A leucine on a helix of the target, a bacterial Tlde1 domain-containing protein, lay at the heart of this binding site. An asparagine and an arginine shared its helix, and strands beside it offered a tyrosine, a methionine and other nonpolar side chains. The binder was a nanobody, numbered here sequentially along its chain. Every structure was modelled, and every verdict on binding came from a prediction rather than a measurement.

The target sequence was: MAWEYDQSSGVIRLNGAYMGQGYAGTGGGRDNPDMEDREDVGPILRGTYDIGTSYRHSSLGPAVMNLDPVGHNAHGRTLFRIHGNNARDDASEGCIVLPPNVRRLIAGSADRRLEVVR

The nanobody started as: QVQLQESGGGLVQAGGSLRLSCAASGNILRIIFSGWYRQAPGKEREFVASIFDDGTILYADSVKGRFTISRDNAKNTVYLQMNSLKPEDTAVYYCAVVLRSSSRGGKLSLYWGQGTQVTVSS

Predicted structure:
Amino acid sequence: MAWEYDQSSGVIRLNGAYMGQGYAGTGGGRDNPDMEDREDVGPILRGTYDIGTSYRHSSLGPAVMNLDPVGHNAHGRTLFRIHGNNARDDASEGCIVLPPNVRRLIAGSADRRLEVVR
Amino acid sequence: QVQLQESGGGLVQAGGSLRLSCAASGNILRIIFSGWYRQAPGKEREFVASIFDDGTILYADSVKGRFTISRDNAKNTVYLQMNSLKPEDTAVYYCAVVLRSSSRGGKLSLYWGQGTQVTVSS
Repeated sequence: MAWEYDQSSGVIRLNGAYMGQGYAGTGGGRDNPDMEDREDVGPILRGTYDIGTSYRHSSLGPAVMNLDPVGHNAHGRTLFRIHGNNARDDASEGCIVLPPNVRRLIAGSADRRLEVVR
Repeated sequence: QVQLQESGGGLVQAGGSLRLSCAASGNILRIIFSGWYRQAPGKEREFVASIFDDGTILYADSVKGRFTISRDNAKNTVYLQMNSLKPEDTAVYYCAVVLRSSSRGGKLSLYWGQGTQVTVSS
């Protein structure tokens, strides 16, 4: 039983059920799995992550959750989180940006495993 | 234990209407998300419509303007009003609900109904 994030569509699912949509990455790397190895540009890399507890971040706002790699080192890319958008719609350099209601759903969920898929 | 009961499916001619209901019962503290999904023979289950506790509503493009999701929080029931039905809408319709239950220490869990058949004849 896990959360699943699609690098291309930005769709987030719980046990196969569509729950919402966001984005990850910036510029040509936004929602582009072929650029997942490009630091600060491509989306969060494919693989398994543990979803951390929700917190308020000083610059990223409420309902932020850290994503910790499981069984991989994300090819040296670090500091992946789930967090909210900004007014310019350009809040990600690799992190998963999701709407507040979806982040609240994840934060309260008993399921604390995320699979990032192509 | 939480249980979901779907109703309202059946056979209808193209252009007709049906109203689906999904009633949640059991030790429910709060419903956060309710959604409708459908699965046609030989196809994967697809999203139809959803409503969050904050009132946010989403529809699949294929049903926008024809289907309306709504809820009655006092009855823990979500509805799908399906108008202008097409043969392509033929599927088993499932409700899914994400809720907090007292039996789970207040954590959110996903529950599914057993499905209700909708058949739209030409």

Each mutant was built on the best design so far, the parent sequence, and compared with it.

We began with Phe52Arg, in CDR2, where the phenylalanine had packed against the target's Asn101. The complex with this variant was predicted to be far weaker than with the parent sequence. No reliable pose emerged. A long, charged side chain probably suited this spot poorly, with the target's Arg104 nearby.

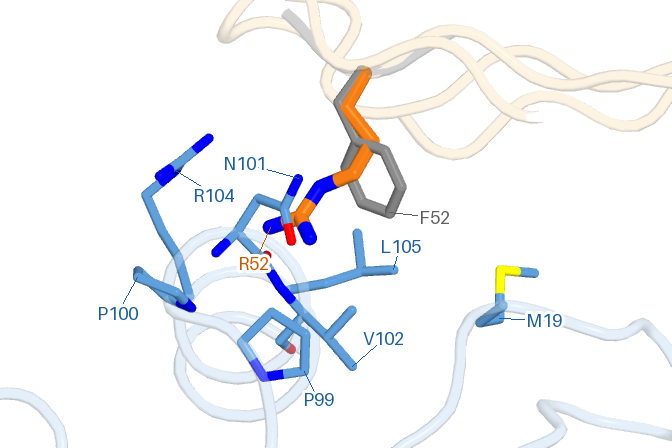
Phe52Arg is laid onto the parent's pose near target Asn101, Arg104 and Leu105, with the old side chain gray, the new one orange and target residues blue. Here and below, any dashes link polar atoms that lie close in one sampled model; the description keeps to bonds found in a majority of the models.

Next came Phe52Tyr + Leu110Asp, replacing that same ring and a CDR3 leucine that rested on the target's Leu14. Set against the parent sequence, its predicted binding was far inferior. Tyr52 hydrogen-bonded to the backbone of target Met19 and packed on Asn101 and Leu105. Asp110 kept the Leu14 contact and hydrogen-bonded to target Asn15, but sat close to the target's Asp111. Repulsion may have contributed, as may the cost of burying the tyrosine's hydroxyl.

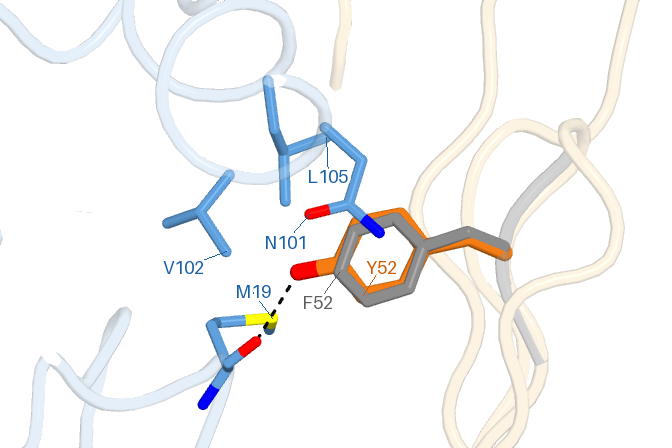
Phe52Tyr is shown with target Met19, Asn101, Val102 and Leu105.

Phe52Ser + Arg100Asn removed the ring from target Asn101, along with a CDR3 arginine that grazed target Gly108. With this pair, predicted binding weakened. Ser52 touched and hydrogen-bonded to Asn101, but the binder's Thr56 lost its own bond to that residue, and Asn100 made no lasting contact.

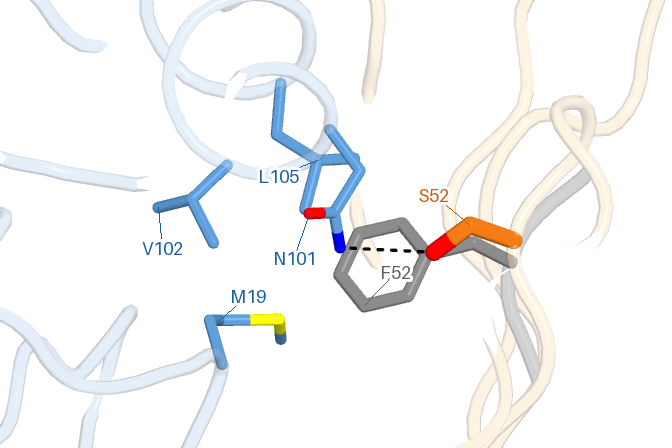
Phe52Ser, from the double mutant, is shown with target Met19, Asn101, Val102 and Leu105.

Phe52Ser then appeared alone, again replacing the ring beside target Asn101. With it, the binder was expected to bind less tightly. Serine once more gained a hydrogen bond to Asn101 while Thr56 lost one. This change was enough to do harm, probably because it gave up a broad nonpolar surface merely to swap hydrogen bonds.

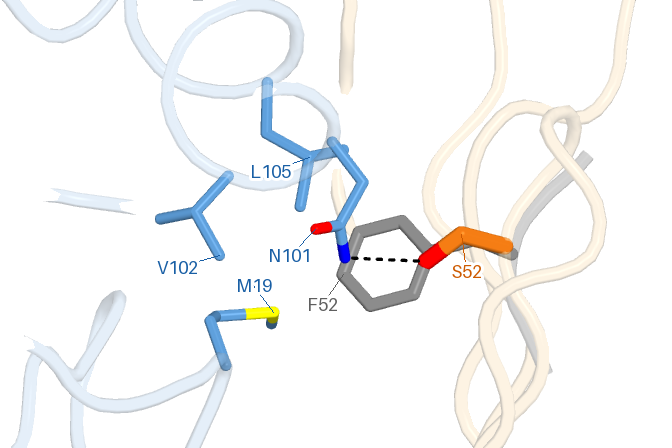
Phe52Ser alone is shown with target Met19, Asn101, Val102 and Leu105.

Leu58Phe enlarged a CDR2 residue that brushed the target's Tyr18. The modelled complex was about as tight as the parent's. The new ring only skimmed target Asn101, suggesting a peripheral position where extra bulk bought little.

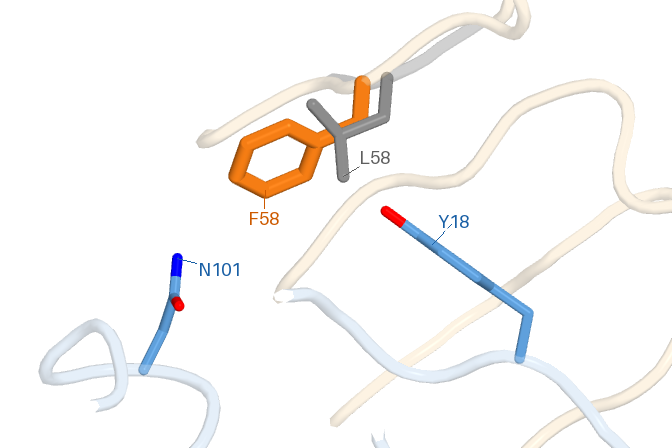
Leu58Phe is shown with target Tyr18 and Asn101.

Phe33Trp + Leu110Asn altered a CDR1 ring lying on target Met19 and the leucine on target Leu14. Against the parent sequence, computed binding was much poorer, and the model could not place the binder with confidence. Crowding by tryptophan or the loss of leucine's nonpolar contact could have been responsible.

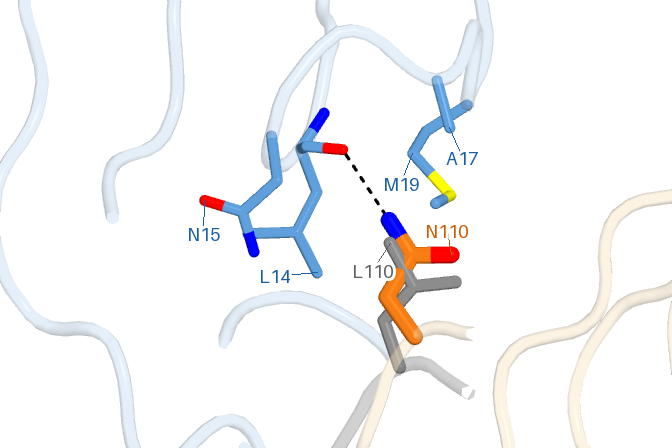
Leu110Asn is shown with target Leu14, Asn15, Ala17 and Met19.

Val98Gln + Leu108Ile both fell in CDR3. The valine packed on target Met19 and Leu105, while the leucine packed on target Leu105 and Gly108 and made backbone hydrogen bonds with Gly108 and Ala110. With these changes, predicted binding fell sharply, and no dependable pose remained. Glutamine may have been too polar for that patch, or isoleucine's branching may have disturbed the backbone pairing.

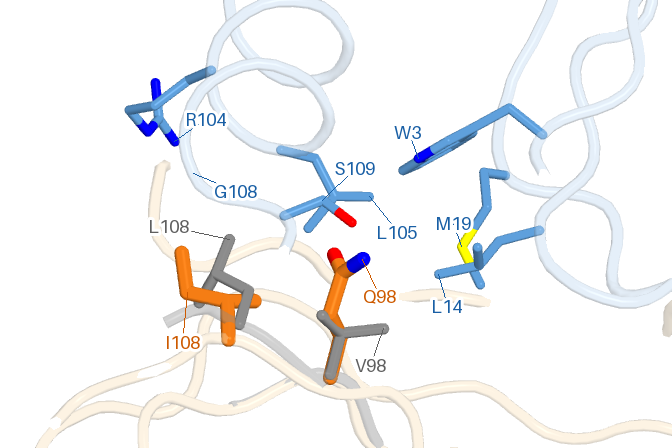
Val98Gln + Leu108Ile is laid onto the parent's pose near target Met19, Leu105 and Gly108.

Phe52Tyr + Asp54Gly changed the ring on target Asn101 and a CDR2 aspartate in slight contact with target Asn101 and Arg104. The binder was expected to bind far less tightly. Tyr52 again reached the Met19 backbone and packed on Asn101 and Leu105, while Gly54 had no steady contact. Suspicion fell on the tyrosine, common to two poor mutants, though it was never tested alone.

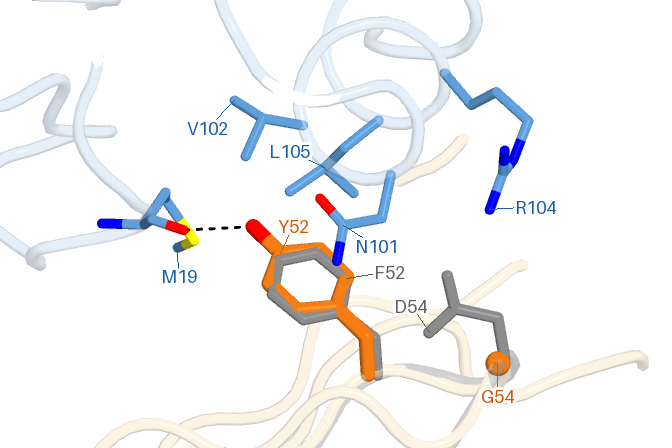
Phe52Tyr + Asp54Gly is shown with target Met19, Asn101, Arg104 and Leu105.

Phe52His exchanged the ring on target Asn101 for a smaller, more polar one. This complex was predicted to be weaker than the parent's. Histidine still packed on Asn101, and the framework's Tyr37 gained packing on target Tyr18. Apparently a ring was not enough, and phenylalanine's nonpolar character mattered.

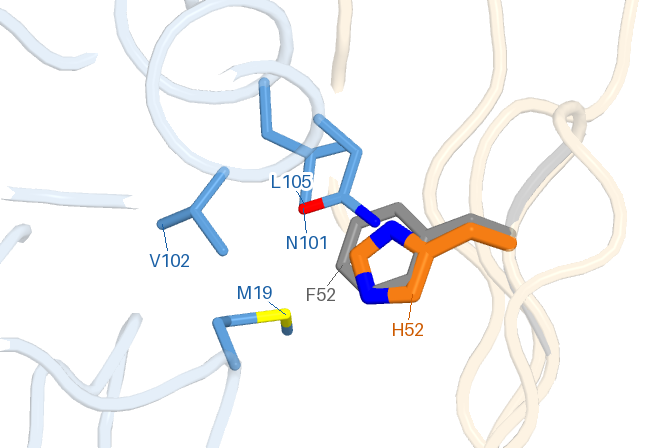
Phe52His is shown with target Met19, Asn101, Val102 and Leu105.

Phe33Trp + Asp53Asn involved the ring on target Met19 and a CDR2 aspartate that formed a salt bridge with target Arg104. Compared with the parent sequence, predicted binding was far worse, with no trustworthy pose. Tryptophan might have been too large, but the neutral asparagine also could not supply the bridge, so the cause stayed open.

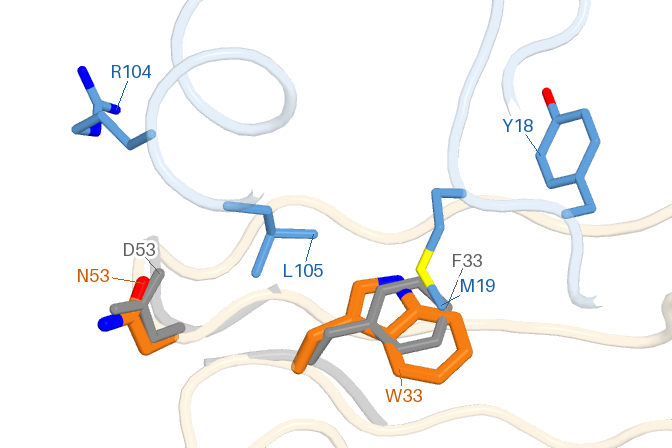
Phe33Trp + Asp53Asn is shown with target Tyr18, Met19, Arg104 and Leu105.

Leu108Asp put a charge in place of the leucine that packed on target Leu105 and Gly108 and paired with the target's backbone. With this change, predicted binding held steady. Asp108 kept the Gly108 contact and the backbone bonds to Gly108 and Ala110. It lost Leu105, however, and the binder's Val98 lost target Met19. The backbone seemed to count for more here than the side chain.

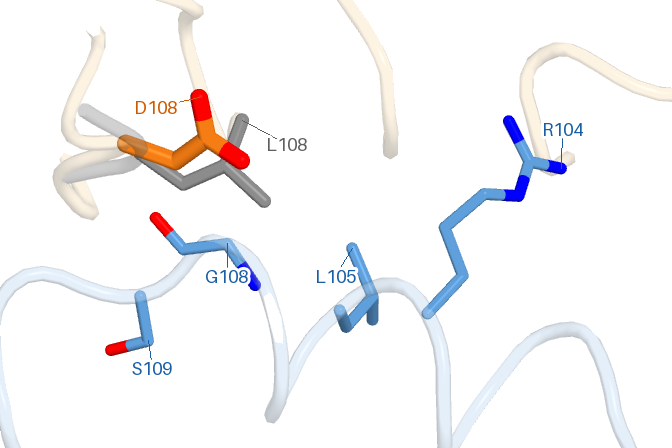
Leu108Asp is shown with target Arg104, Leu105, Gly108 and Ser109.

Ser101Thr added a methyl group to a CDR3 residue with no regular target contact. The binder was expected to bind more tightly, and this mutant became the parent sequence. Threonine made no steady contact either, so the contacts did not explain the gain.

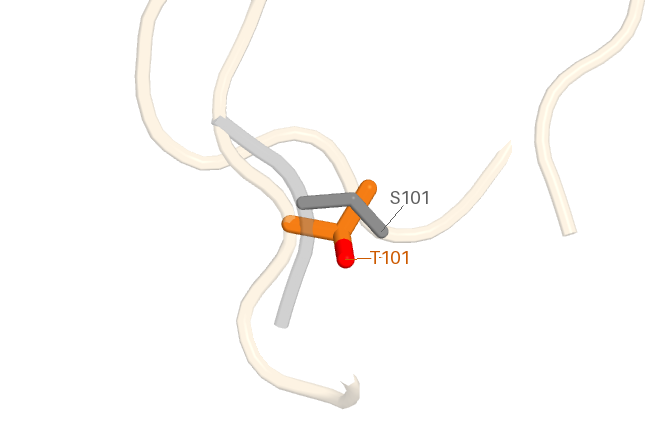
Ser101Thr is shown with no target residue close enough to draw.

Leu58Asn + Ser109Val changed a leucine that by now packed on target Tyr18 and a CDR3 serine that grazed target Ala110. The complex was predicted to be tighter than the parent's, and both changes were carried forward. Asn58 lost the contact, Val109 still only grazed Ala110, and the binder's Phe52 gained packing on target Val102. That closer seating may have helped, but neither change could be credited separately.

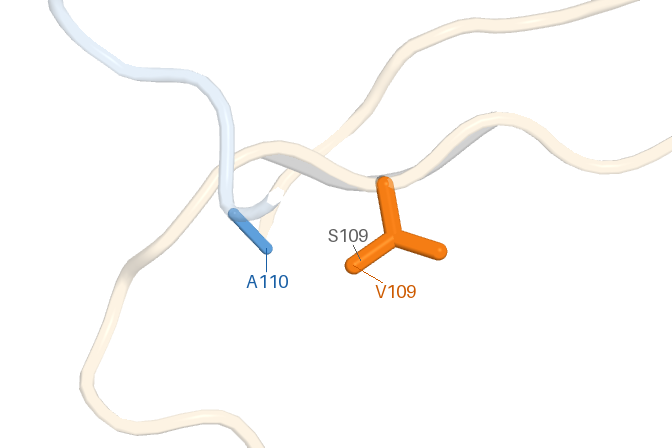
Ser109Val is shown with target Ala110.

Arg30Ser + Ile32Asn lay in CDR1, where the arginine had no steady contact and the isoleucine packed on target Leu105. Set against the parent sequence, predicted binding was superior, and this became the new parent. Ser30 made no lasting contact, Asn32 only brushed Leu105, and the salt bridge to target Arg104 passed from the binder's Asp53 to Asp54. The loops may have settled more favorably, though the contacts gave no clear reason.

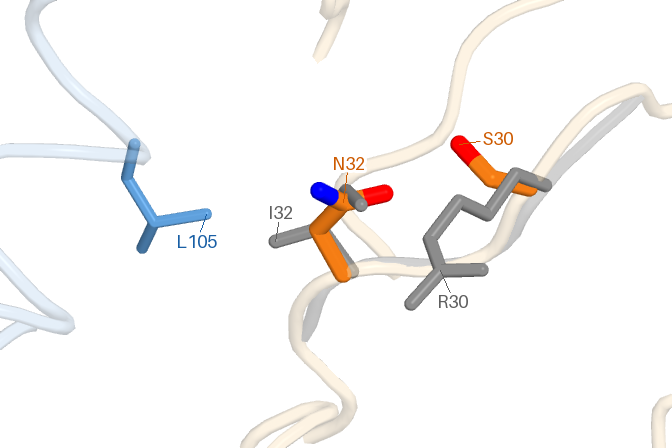
Arg30Ser + Ile32Asn is shown with target Leu105.

Phe52Asp + Leu110Tyr replaced a ring now packed on target Asn101, Val102 and Leu105, and the leucine on target Leu14. With these changes, predicted binding weakened greatly, and the pose became uncertain. A charge on that largely nonpolar helix face was probably costly, and tyrosine may have added crowding.

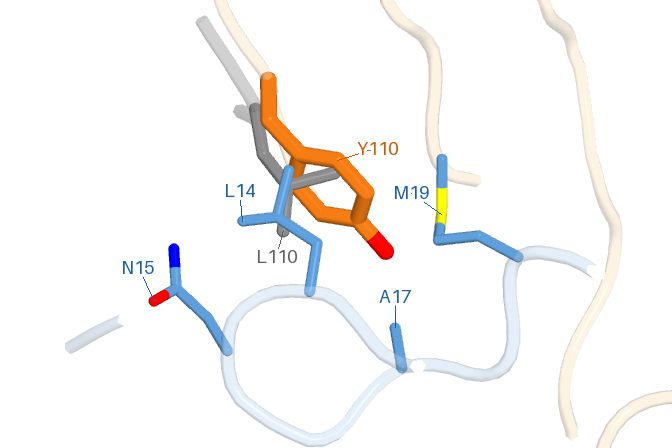
Leu110Tyr is shown with target Leu14, Asn15, Ala17 and Met19.

Ser34Met + Ser103Glu altered serines in CDR1 and CDR3, neither in steady contact with the target. The binder was expected to bind about as tightly as before. Neither replacement engaged the target, which probably explained the tolerance.

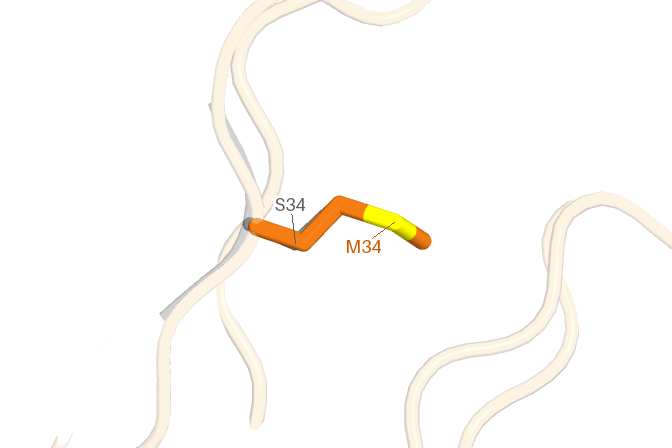
Ser34Met is shown with no target residue close enough to draw.

Ser102Val + Arg104Thr changed two of the binder's CDR3 residues that lacked stable target contacts. The modelled complex was about as tight as the parent's. The new side chains also stayed clear, so this arginine's charge seemed dispensable.

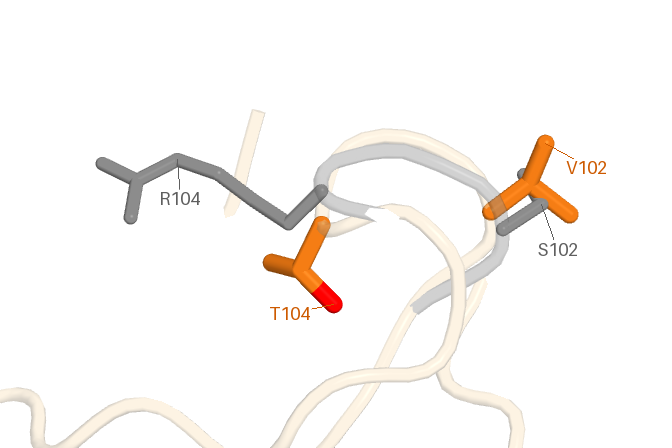
Ser102Val + Arg104Thr is shown with no target residue close enough to draw.

Ser34Met + Arg104Thr recombined changes at two of those noncontacting binder positions. Against the parent sequence, predicted binding was indistinguishable. Neither residue gained a contact, and the binder's Phe52 lost its packing on target Leu105 at no evident cost.

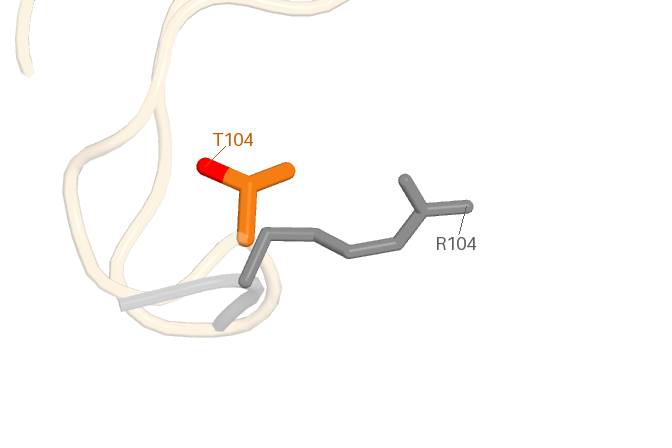
Arg104Thr is shown with no target residue close enough to draw.

Asn32Asp + Leu108Tyr changed the asparagine brushing target Leu105 and the leucine that packed on Leu105 and Gly108 and paired with the target's backbone. With this pair, predicted binding weakened. Yet Asp32 packed on Leu105 and formed a salt bridge with target Arg104, and Tyr108 kept the leucine's contacts. The bridge from CDR2 moved back from Asp54 to Asp53. Clustered acids or a bulky ring may have been costly, but the contacts alone did not explain the loss.

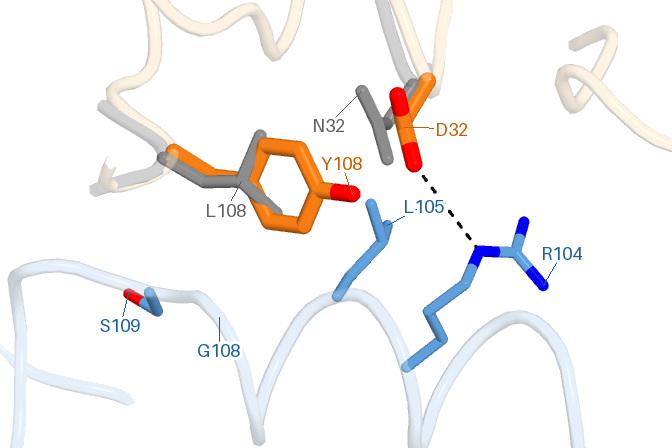
Asn32Asp + Leu108Tyr is shown with target Arg104, Leu105, Gly108 and Ser109.

The best design overall therefore carried Arg30Ser + Ile32Asn + Leu58Asn + Ser101Thr + Ser109Val. It was predicted to bind far better than the starting nanobody, with a confidently modelled interface.

Its sequence was: QVQLQESGGGLVQAGGSLRLSCAASGNILSINFSGWYRQAPGKEREFVASIFDDGTINYADSVKGRFTISRDNAKNTVYLQMNSLKPEDTAVYYCAVVLRTSSRGGKLVLYWGQGTQVTVSS

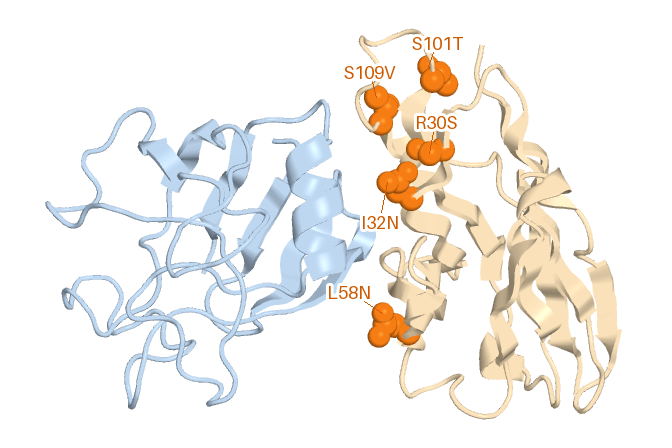
The final complex is shown with the target pale blue, the binder pale orange and the side chains that differ from the start as orange spheres.

So what did this target want? The predictions favored a nonpolar core, with the binder's Phe33 and Val98 on target Met19 and Leu105, Phe52 on target Asn101, Val102 and Leu105, and Leu110 on target Leu14. Framework aromatics covered the strand, Tyr37 and Phe47 at target Tyr18, and Tyr37 and Trp112 at target Ala17. Polar contacts completed the interface: the binder's Tyr37 bonded to the Tyr18 backbone, Thr56 bonded to target Asn101, and a CDR2 aspartate met target Arg104. In CDR3, Lys107 rested on target Ala110, and position 108 supplied backbone pairing with either leucine or aspartate.

The predictions argued most clearly against polar or charged replacements for the binder's Phe52. Tryptophan at 33, glutamine at 98 and replacements for Leu110 also looked risky, although they were only tested in pairs. New hydrogen bonds or salt bridges did not guarantee a predicted gain. The favored designs kept the core and placed small, uncharged side chains at its margins or beyond.